# Side-chain replacements in a nanobody against a MarR family regulator

The target was a MarR family winged helix-turn-helix transcriptional regulator from Bacillales.

Target sequence: MNPFDKYISTLLNQANTKIHTAVKNKIAPYQLAPEQSLILFVLRLEDGLTQKEIGELLGKDKANIARMAANLEEKGFIRREQDPESRRNLKLYLTPTGSKVYEEAYSVFEEYDALISNRLTPEELKQLKILLLKLMDF

Starting nanobody (VHH), numbered sequentially along the chain: EVQLVESGGGLVQAGGSLRLFCAASGFTLRLMYVAWLRQAPGKRREWVALIDINNSTLYADSVKDRFTISRDNAKNTVSLQMNSLKPEDTAIYFCARVNIGGGPLWGQGTQVTVSS

Here is the predicted structure of the unmutated complex.
Amino acid sequence: MNPFDKYISTLLNQANTKIHTAVKNKIAPYQLAPEQSLILFVLRLEDGLTQKEIGELLGKDKANIARMAANLEEKGFIRREQDPESRRNLKLYLTPTGSKVYEEAYSVFEEYDALISNRLTPEELKQLKILLLKLMDF
Amino acid sequence: EVQLVESGGGLVQAGGSLRLFCAASGFTLRLMYVAWLRQAPGKRREWVALIDINNSTLYADSVKDRFTISRDNAKNTVSLQMNSLKPEDTAIYFCARVNIGGGPLWGQGTQVTVSS
């Protein structure tokens, strides 16, 4: 055990890295990076969001969203339309292929979330969620 | 441009009820985690209730079965129904939203005072 394992920030990073790497590897056959899957996720909840709205939801700037959206459109997972109310904004829509790919990738995420839940009691999981929310509120 | 505004606070007798509202302008609450927190005088801010993007809810033990958080997408609001109020519930109540990749946005807060 290295001397940095006593720090909570190091442990959080190690846990995040392990989970992120596992999800990335499992969803790679669907031609998705984890950040791109978040765009599909929000469109699954509400289709027709603008690139600006998606940036606000994901905490990313417009250029970052536009780059990821162009890649997803090239793969056939979304389509983009000009917003009739704003000539500079594009609305994004899931294609049938994108919706199917999202559902398959989502089951990978559900599988890995269950691995975490199965290691914790319901009380521990509740406390972990509260503690993580506290850490994000600084 | 973007903001959260709390309303519905006030003075109420112990055992009474209040309904707080959190209204968003400049963005939609529909796809966001929204929480109510409170801060009593001389105490740290504590979370009270959470509603996630799927409308699943989580409550602090001190308010469970007395408070109900709900989302109204048509009005772009989240509300907190507070029943069976106790003097210990006296606090400034804040709503906050957390987007998937960013930090929180806070409202200004609304005072709730429960008299015995």

All structures and binding effects described here were inferred by computation, not observed in experiments.

## CDR3 and the neighbouring loops

The G101F replacement in CDR3 was predicted to impair binding. The backbone of binder Gly101 had formed a hydrogen bond with the backbone of target Leu58, and with phenylalanine there the nanobody could not be placed reliably. A large ring may have been hard to accommodate where the two main chains met. The starting sequence remained the working design.

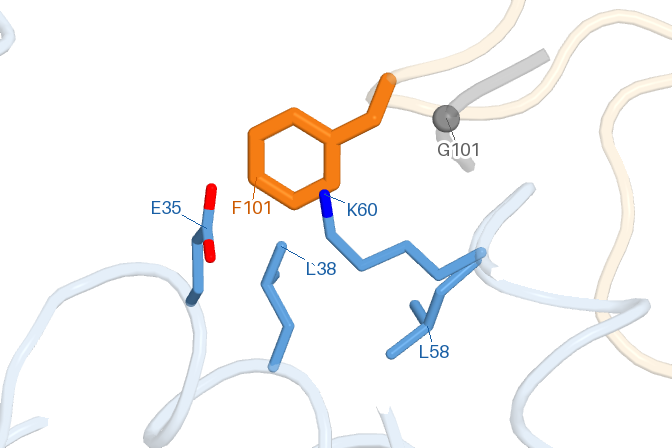
G101F is shown with target Glu35, Leu38, Leu58 and Lys60, with the old side chain in gray, the new one in orange and target residues in blue. The close-ups each come from a single predicted structure, whose polar contacts are dashed; the description keeps to bonds found in a majority of the models.

P104E, further along CDR3, left predicted binding about the same. Binder Pro104 had only grazed target Met136 and Asp137, and the glutamate put a negative charge near that aspartate. Binder Trp106 lost its contact with target Asp137, while binder Ala35, Leu37 and Trp47 gained packing against target Phe138. The new packing may have offset the repulsion, and the replacement was not kept.

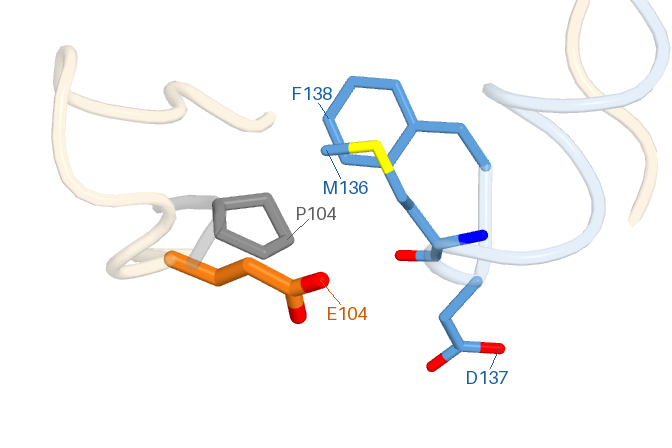
P104E is shown with target Met136, Asp137 and Phe138.

The mutant L31V+N99R+G101P+G102D was predicted to impair binding severely. In the working design, CDR1 Leu31 lay against target Leu45 and Leu57, while CDR3 Asn99 touched target Leu57 and hydrogen-bonded to the backbone of target Glu56. Binder Gly101 bonded to the target backbone, and binder Gly102 brushed target Gly59. The mutant had no dependable pose and was dropped. Valine has less reach than leucine, arginine is much longer than asparagine, and proline lacks a backbone NH, but no single replacement could be blamed.

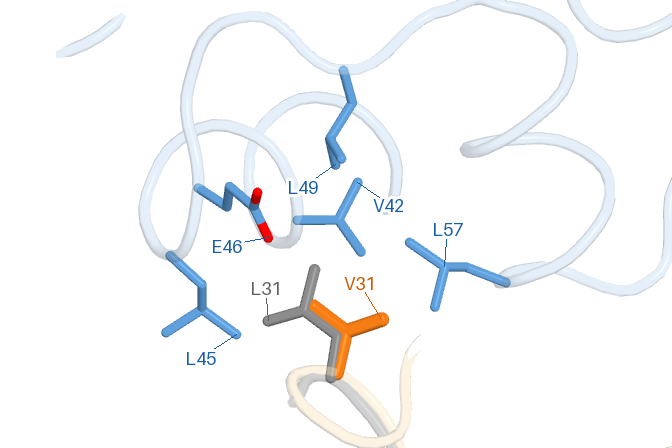
L31V is laid onto the working design's pose, with target Val42, Leu45, Glu46, Leu49 and Leu57.

G26S+R30Y+I100L+G102L, spanning CDR1 and CDR3, was predicted to impair binding. Binder Arg30 had made a salt bridge with target Glu46, and binder Ile100 had paired its backbone with target Leu57 while resting on target Leu58. Binder Gly26 and Gly102 had only skimmed target Glu56 and Gly59, respectively. Tyrosine cannot supply the charge for that salt bridge, but the mutant's placement was too uncertain to show what had changed. The working design stood.

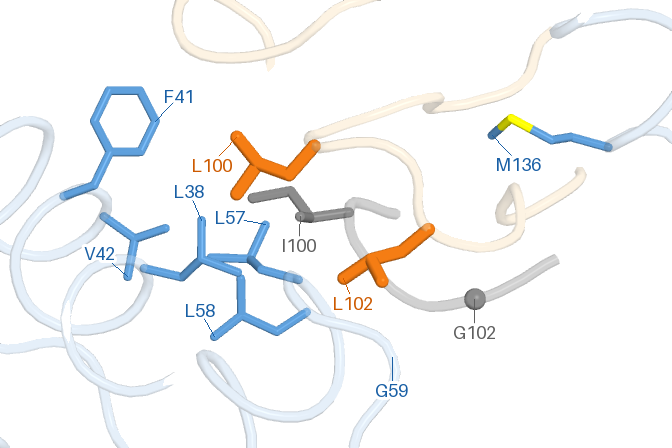
I100L+G102L is shown with target residues including Leu38, Phe41, Leu57, Leu58 and Gly59.

Pairing a CDR2 replacement with one in CDR3, I53V+G102D was predicted to impair binding. Binder Ile53 had packed against target Phe41, and valine shortened that side chain by a carbon. Aspartate added bulk and charge where binder Gly102 had lightly touched target Gly59. No trustworthy complex emerged, the two effects could not be separated, and neither replacement was kept.

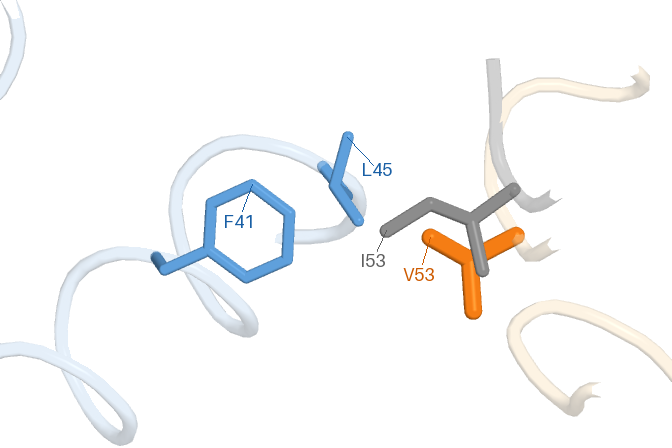
I53V is shown with target Phe41 and Leu45.

On its own, G102L was predicted to impair binding greatly. Binder Gly102 had made only a glancing contact with target Gly59, yet the leucine mutant had no reliable pose, so lost contacts hardly explained the result. Glycine permits backbone angles that other residues disfavor, and CDR3 may have needed that freedom here. This fitted the poorer predictions for every mutant carrying leucine or aspartate at this position, and the glycine stayed.

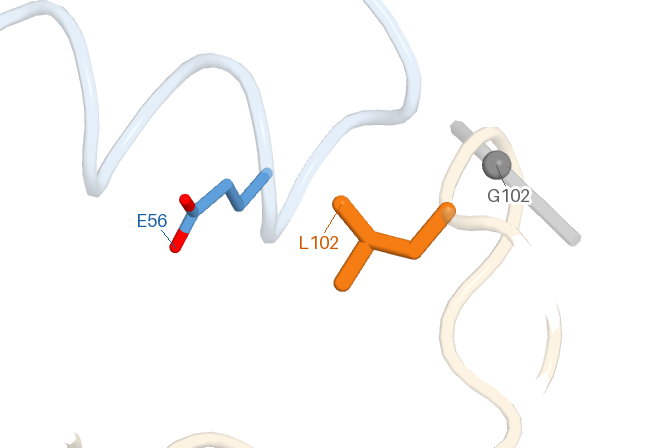
G102L is shown with target Glu56.

At the adjacent CDR3 position, G103Q was predicted to improve binding. Binder Gly103 had held no lasting contact, whereas the glutamine packed against Gly59 in a target loop. Binder Ala35, Ala96 and Val98 also gained contact with Phe138, the target's C-terminal residue. The side chain apparently had room here and may have helped seat the surrounding surface. G103Q entered the working design.

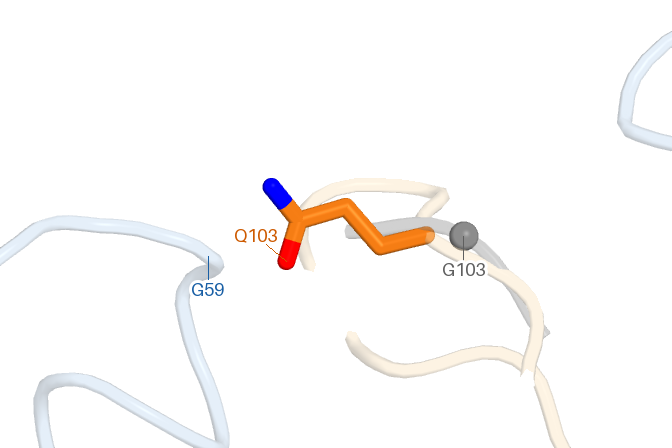
G103Q is shown with target Gly59.

## The CDR1 edge and the CDR2 face

T28R in CDR1 made no appreciable difference to predicted binding. Neither the threonine nor the arginine engaged the target steadily, so the added charge seemed to have no partner in this pose. It was not carried into the next mutant.

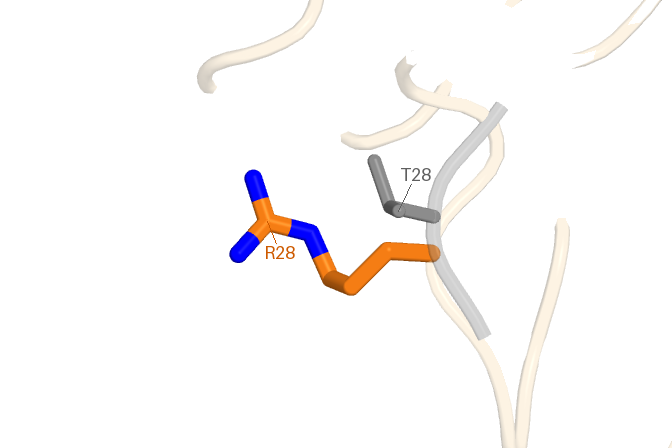
T28R is shown with no target residue near enough to be drawn.

With L50Y+L58F in CDR2, predicted binding was essentially unchanged. Binder Tyr50 lay on target Leu133 as the leucine had, and binder position 58 moved its packing from target Lys126 to Lys129 on the same helix. Binder Trp47 gained contact with target Lys134, and binder Gln103 hydrogen-bonded to the backbone of target Gly59, but binder Pro104 came off target Asp137. The rings appeared to rearrange contacts without a net benefit, so both leucines stayed.

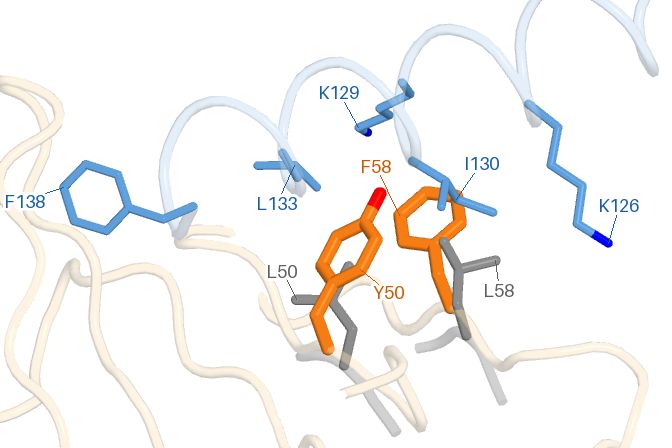
L50Y+L58F is shown with target Lys126, Lys129, Ile130, Leu133 and Phe138.

## The leucine-rich patch and its surroundings

The CDR3 mutant I100Y+P104L was predicted to improve binding. Binder Tyr100 preserved the backbone hydrogen bond to target Leu57 and the packing against target Leu58, and it also reached target Leu38. Binder Leu104 touched target Asp137 and Phe138, where proline had packed only against the aspartate.

Nearby, binder framework Arg45 gained a salt bridge with target Asp137, and the backbone bond of binder Gly101 shifted from target Leu57 back to Leu58. Binder Trp106 lost its hydrogen bond to the backbone of target Asp137 and its contact with target Phe138. The larger side chains plausibly covered more nonpolar surface, though neither could be credited alone. Both joined the working design.

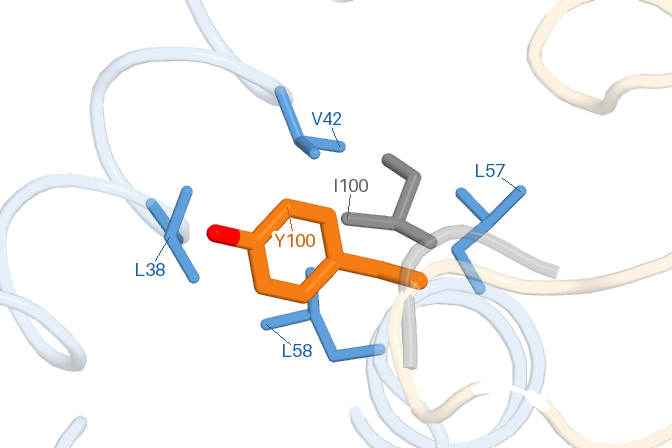
I100Y is shown with target Leu38, Val42, Leu57 and Leu58.

G26S+R30Y in CDR1 was predicted to impair binding sharply. Binder Gly26 had no steady contact by this stage, but binder Arg30 both packed against target Glu46 and formed a salt bridge with it. The mutant could not be positioned with confidence and was set aside. Loss of the charge pair was the likelier cause, although an effect of serine on loop shape could not be excluded.

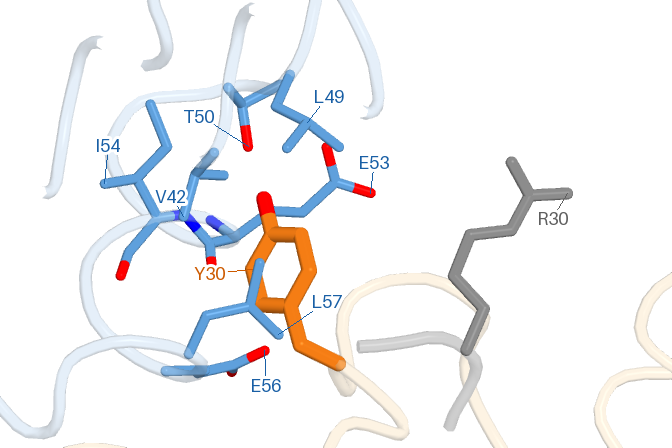
R30Y is laid onto the working design's pose, with target residues including Leu49, Glu53, Glu56 and Leu57.

Together, I53L+Q103L were predicted to impair binding. In CDR2, Ile53 had rested on target Phe41, but leucine, equal in size and branched differently, found no stable contact. In CDR3, Leu103 only brushed target Gly59, against which glutamine had packed. Binder Leu37 also lost target Phe138. Looser packing at either replaced position could have contributed, and the working design was left as it was.

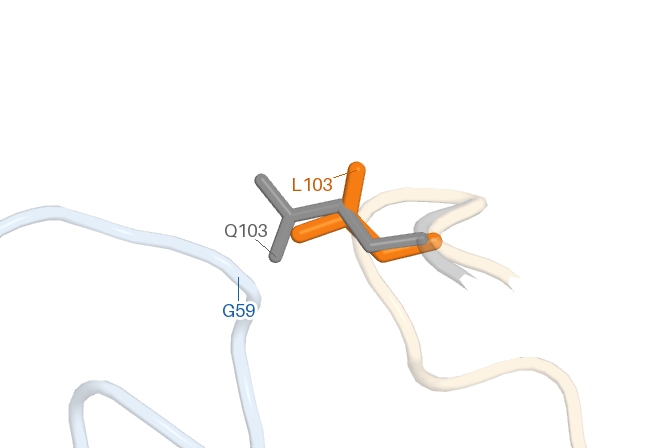
Q103L is shown with target Gly59.

M32Y in CDR1 was predicted to improve binding. The tyrosine lay against target Leu57 as methionine had, and the differences appeared elsewhere. Binder Leu31 gained target Glu46 and Leu49, and binder Leu104 gained target Met136, while binder Ala35, Leu37 and Leu50 lost target Phe138. The stiffer ring may have settled CDR1 against the target, though this mixed exchange did not fully explain the result. The replacement was carried forward.

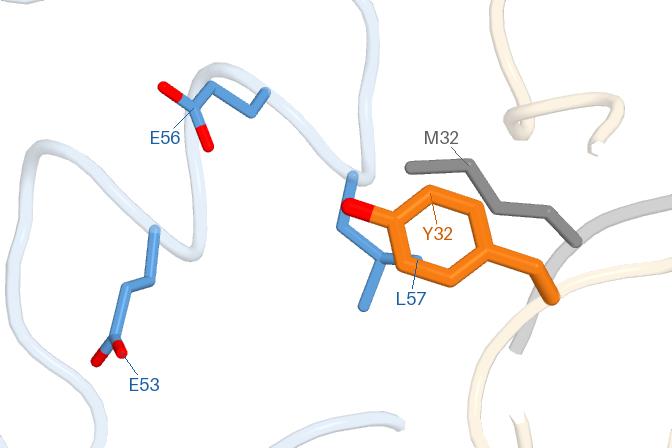
M32Y is shown with target Glu53, Glu56 and Leu57.

## Around target Leu45 and Glu46

As a single replacement, R30Y was predicted to impair binding severely. Binder Arg30 in CDR1 had hydrogen-bonded to the backbone of target Leu45 and formed a salt bridge with target Glu46. With tyrosine, no convincing pose remained. This mutant isolated a replacement previously seen only in combinations, and it suggested that the long, positively charged side chain anchored the loop. The arginine was retained.

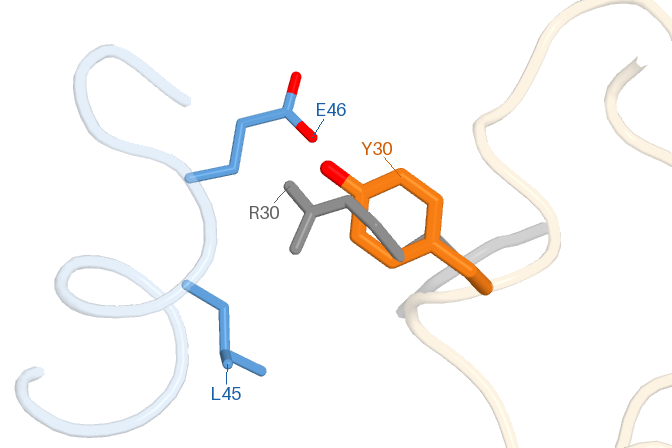
R30Y is laid onto the working design's pose, with target Leu45 and Glu46.

Made in the current working design, T28R was predicted to improve binding. Binder Thr28 had no persistent contact, but the arginine packed against target Glu46 and formed salt bridges with target Glu46 and Glu53. The same replacement had been neutral before I100Y+P104L and M32Y were adopted. Those changes may have brought CDR1 within reach of the glutamates, making the value of the charge depend on the rest of the binder. T28R was kept.

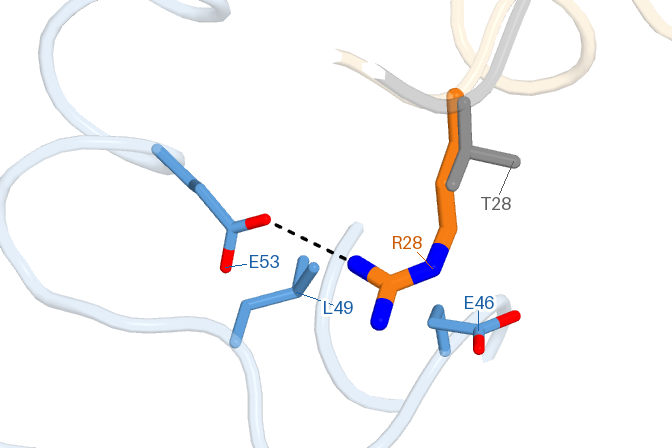
T28R is shown with target Glu46, Leu49 and Glu53.

Y33W+I53V+V98L+G101A, which touched all three CDRs, was predicted to improve binding. Binder Leu98 packed against target Met136, which valine had only grazed. Binder Val53 kept the isoleucine's contact with target Leu45 but lost target Phe41. Binder Trp33, like the tyrosine before it, had no steady contact, and binder Ala101 skimmed target Leu57, Leu58 and Gly59 just as glycine had by then.

Elsewhere, binder Arg30 gained packing against target Leu45, binder Leu58 lost target Ile130, and binder Tyr100 lost target Phe41 and Leu58. The longer reach at binder position 98 was one plausible contribution, but the contacts did not single out a cause. All four replacements were adopted.

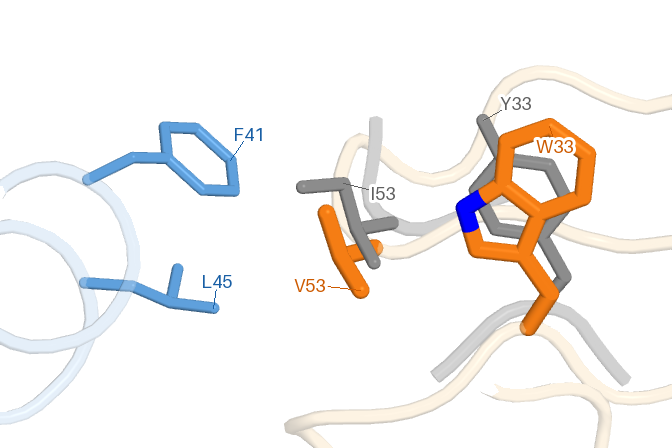
Y33W+I53V is shown with target Phe41 and Leu45.

## The whole interface

The best design overall carried T28R+M32Y+Y33W+I53V+V98L+I100Y+G101A+G103Q+P104L and was predicted to bind far better than the starting nanobody, with a confidently modelled interface.

Final sequence: EVQLVESGGGLVQAGGSLRLFCAASGFRLRLYWVAWLRQAPGKRREWVALIDVNNSTLYADSVKDRFTISRDNAKNTVSLQMNSLKPEDTAIYFCARLNYAGQLLWGQGTQVTVSS

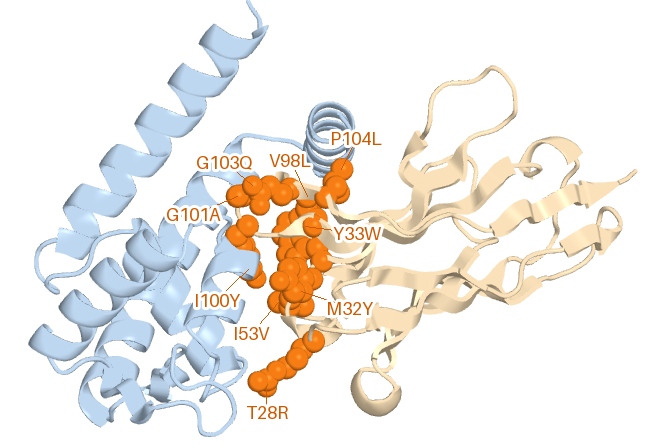
The whole final complex is shown with the target in pale blue, the binder in pale orange and the side chains that differ from the start as orange spheres.

The predictions favored positive charge in CDR1 facing target Glu46 and Glu53. Binder Arg30 appeared central, and binder Arg28 helped once it could reach those glutamates. Beside them, binder Leu31 and Tyr32 supplied nonpolar and aromatic surface for the patch formed by target Leu45, Leu49 and Leu57. The favored designs had a beta-branched residue, isoleucine or valine, at binder position 53.

In CDR3, the predictions favored hydrogen bonds from binder Asn99 and Tyr100 to the backbone of target Glu56 and Leu57, followed by a small residue at binder position 101, glycine at 102 and glutamine at 103. Leucines at binder positions 98 and 104 suited the target's C-terminal end, although each was tested only in combination. That end of the target was also held by binder Trp47 and Leu50 on target Leu133, and by binder Arg45 and Trp106 on target Asp137.

Aromatic rings at binder positions 50 and 58 and glutamate at 104 brought no predicted gain. The changes to avoid, by these predictions, were trading binder Arg30 for tyrosine, placing a bulky ring at 101, giving up the glycine at 102, and introducing leucines at 53 and 103 together.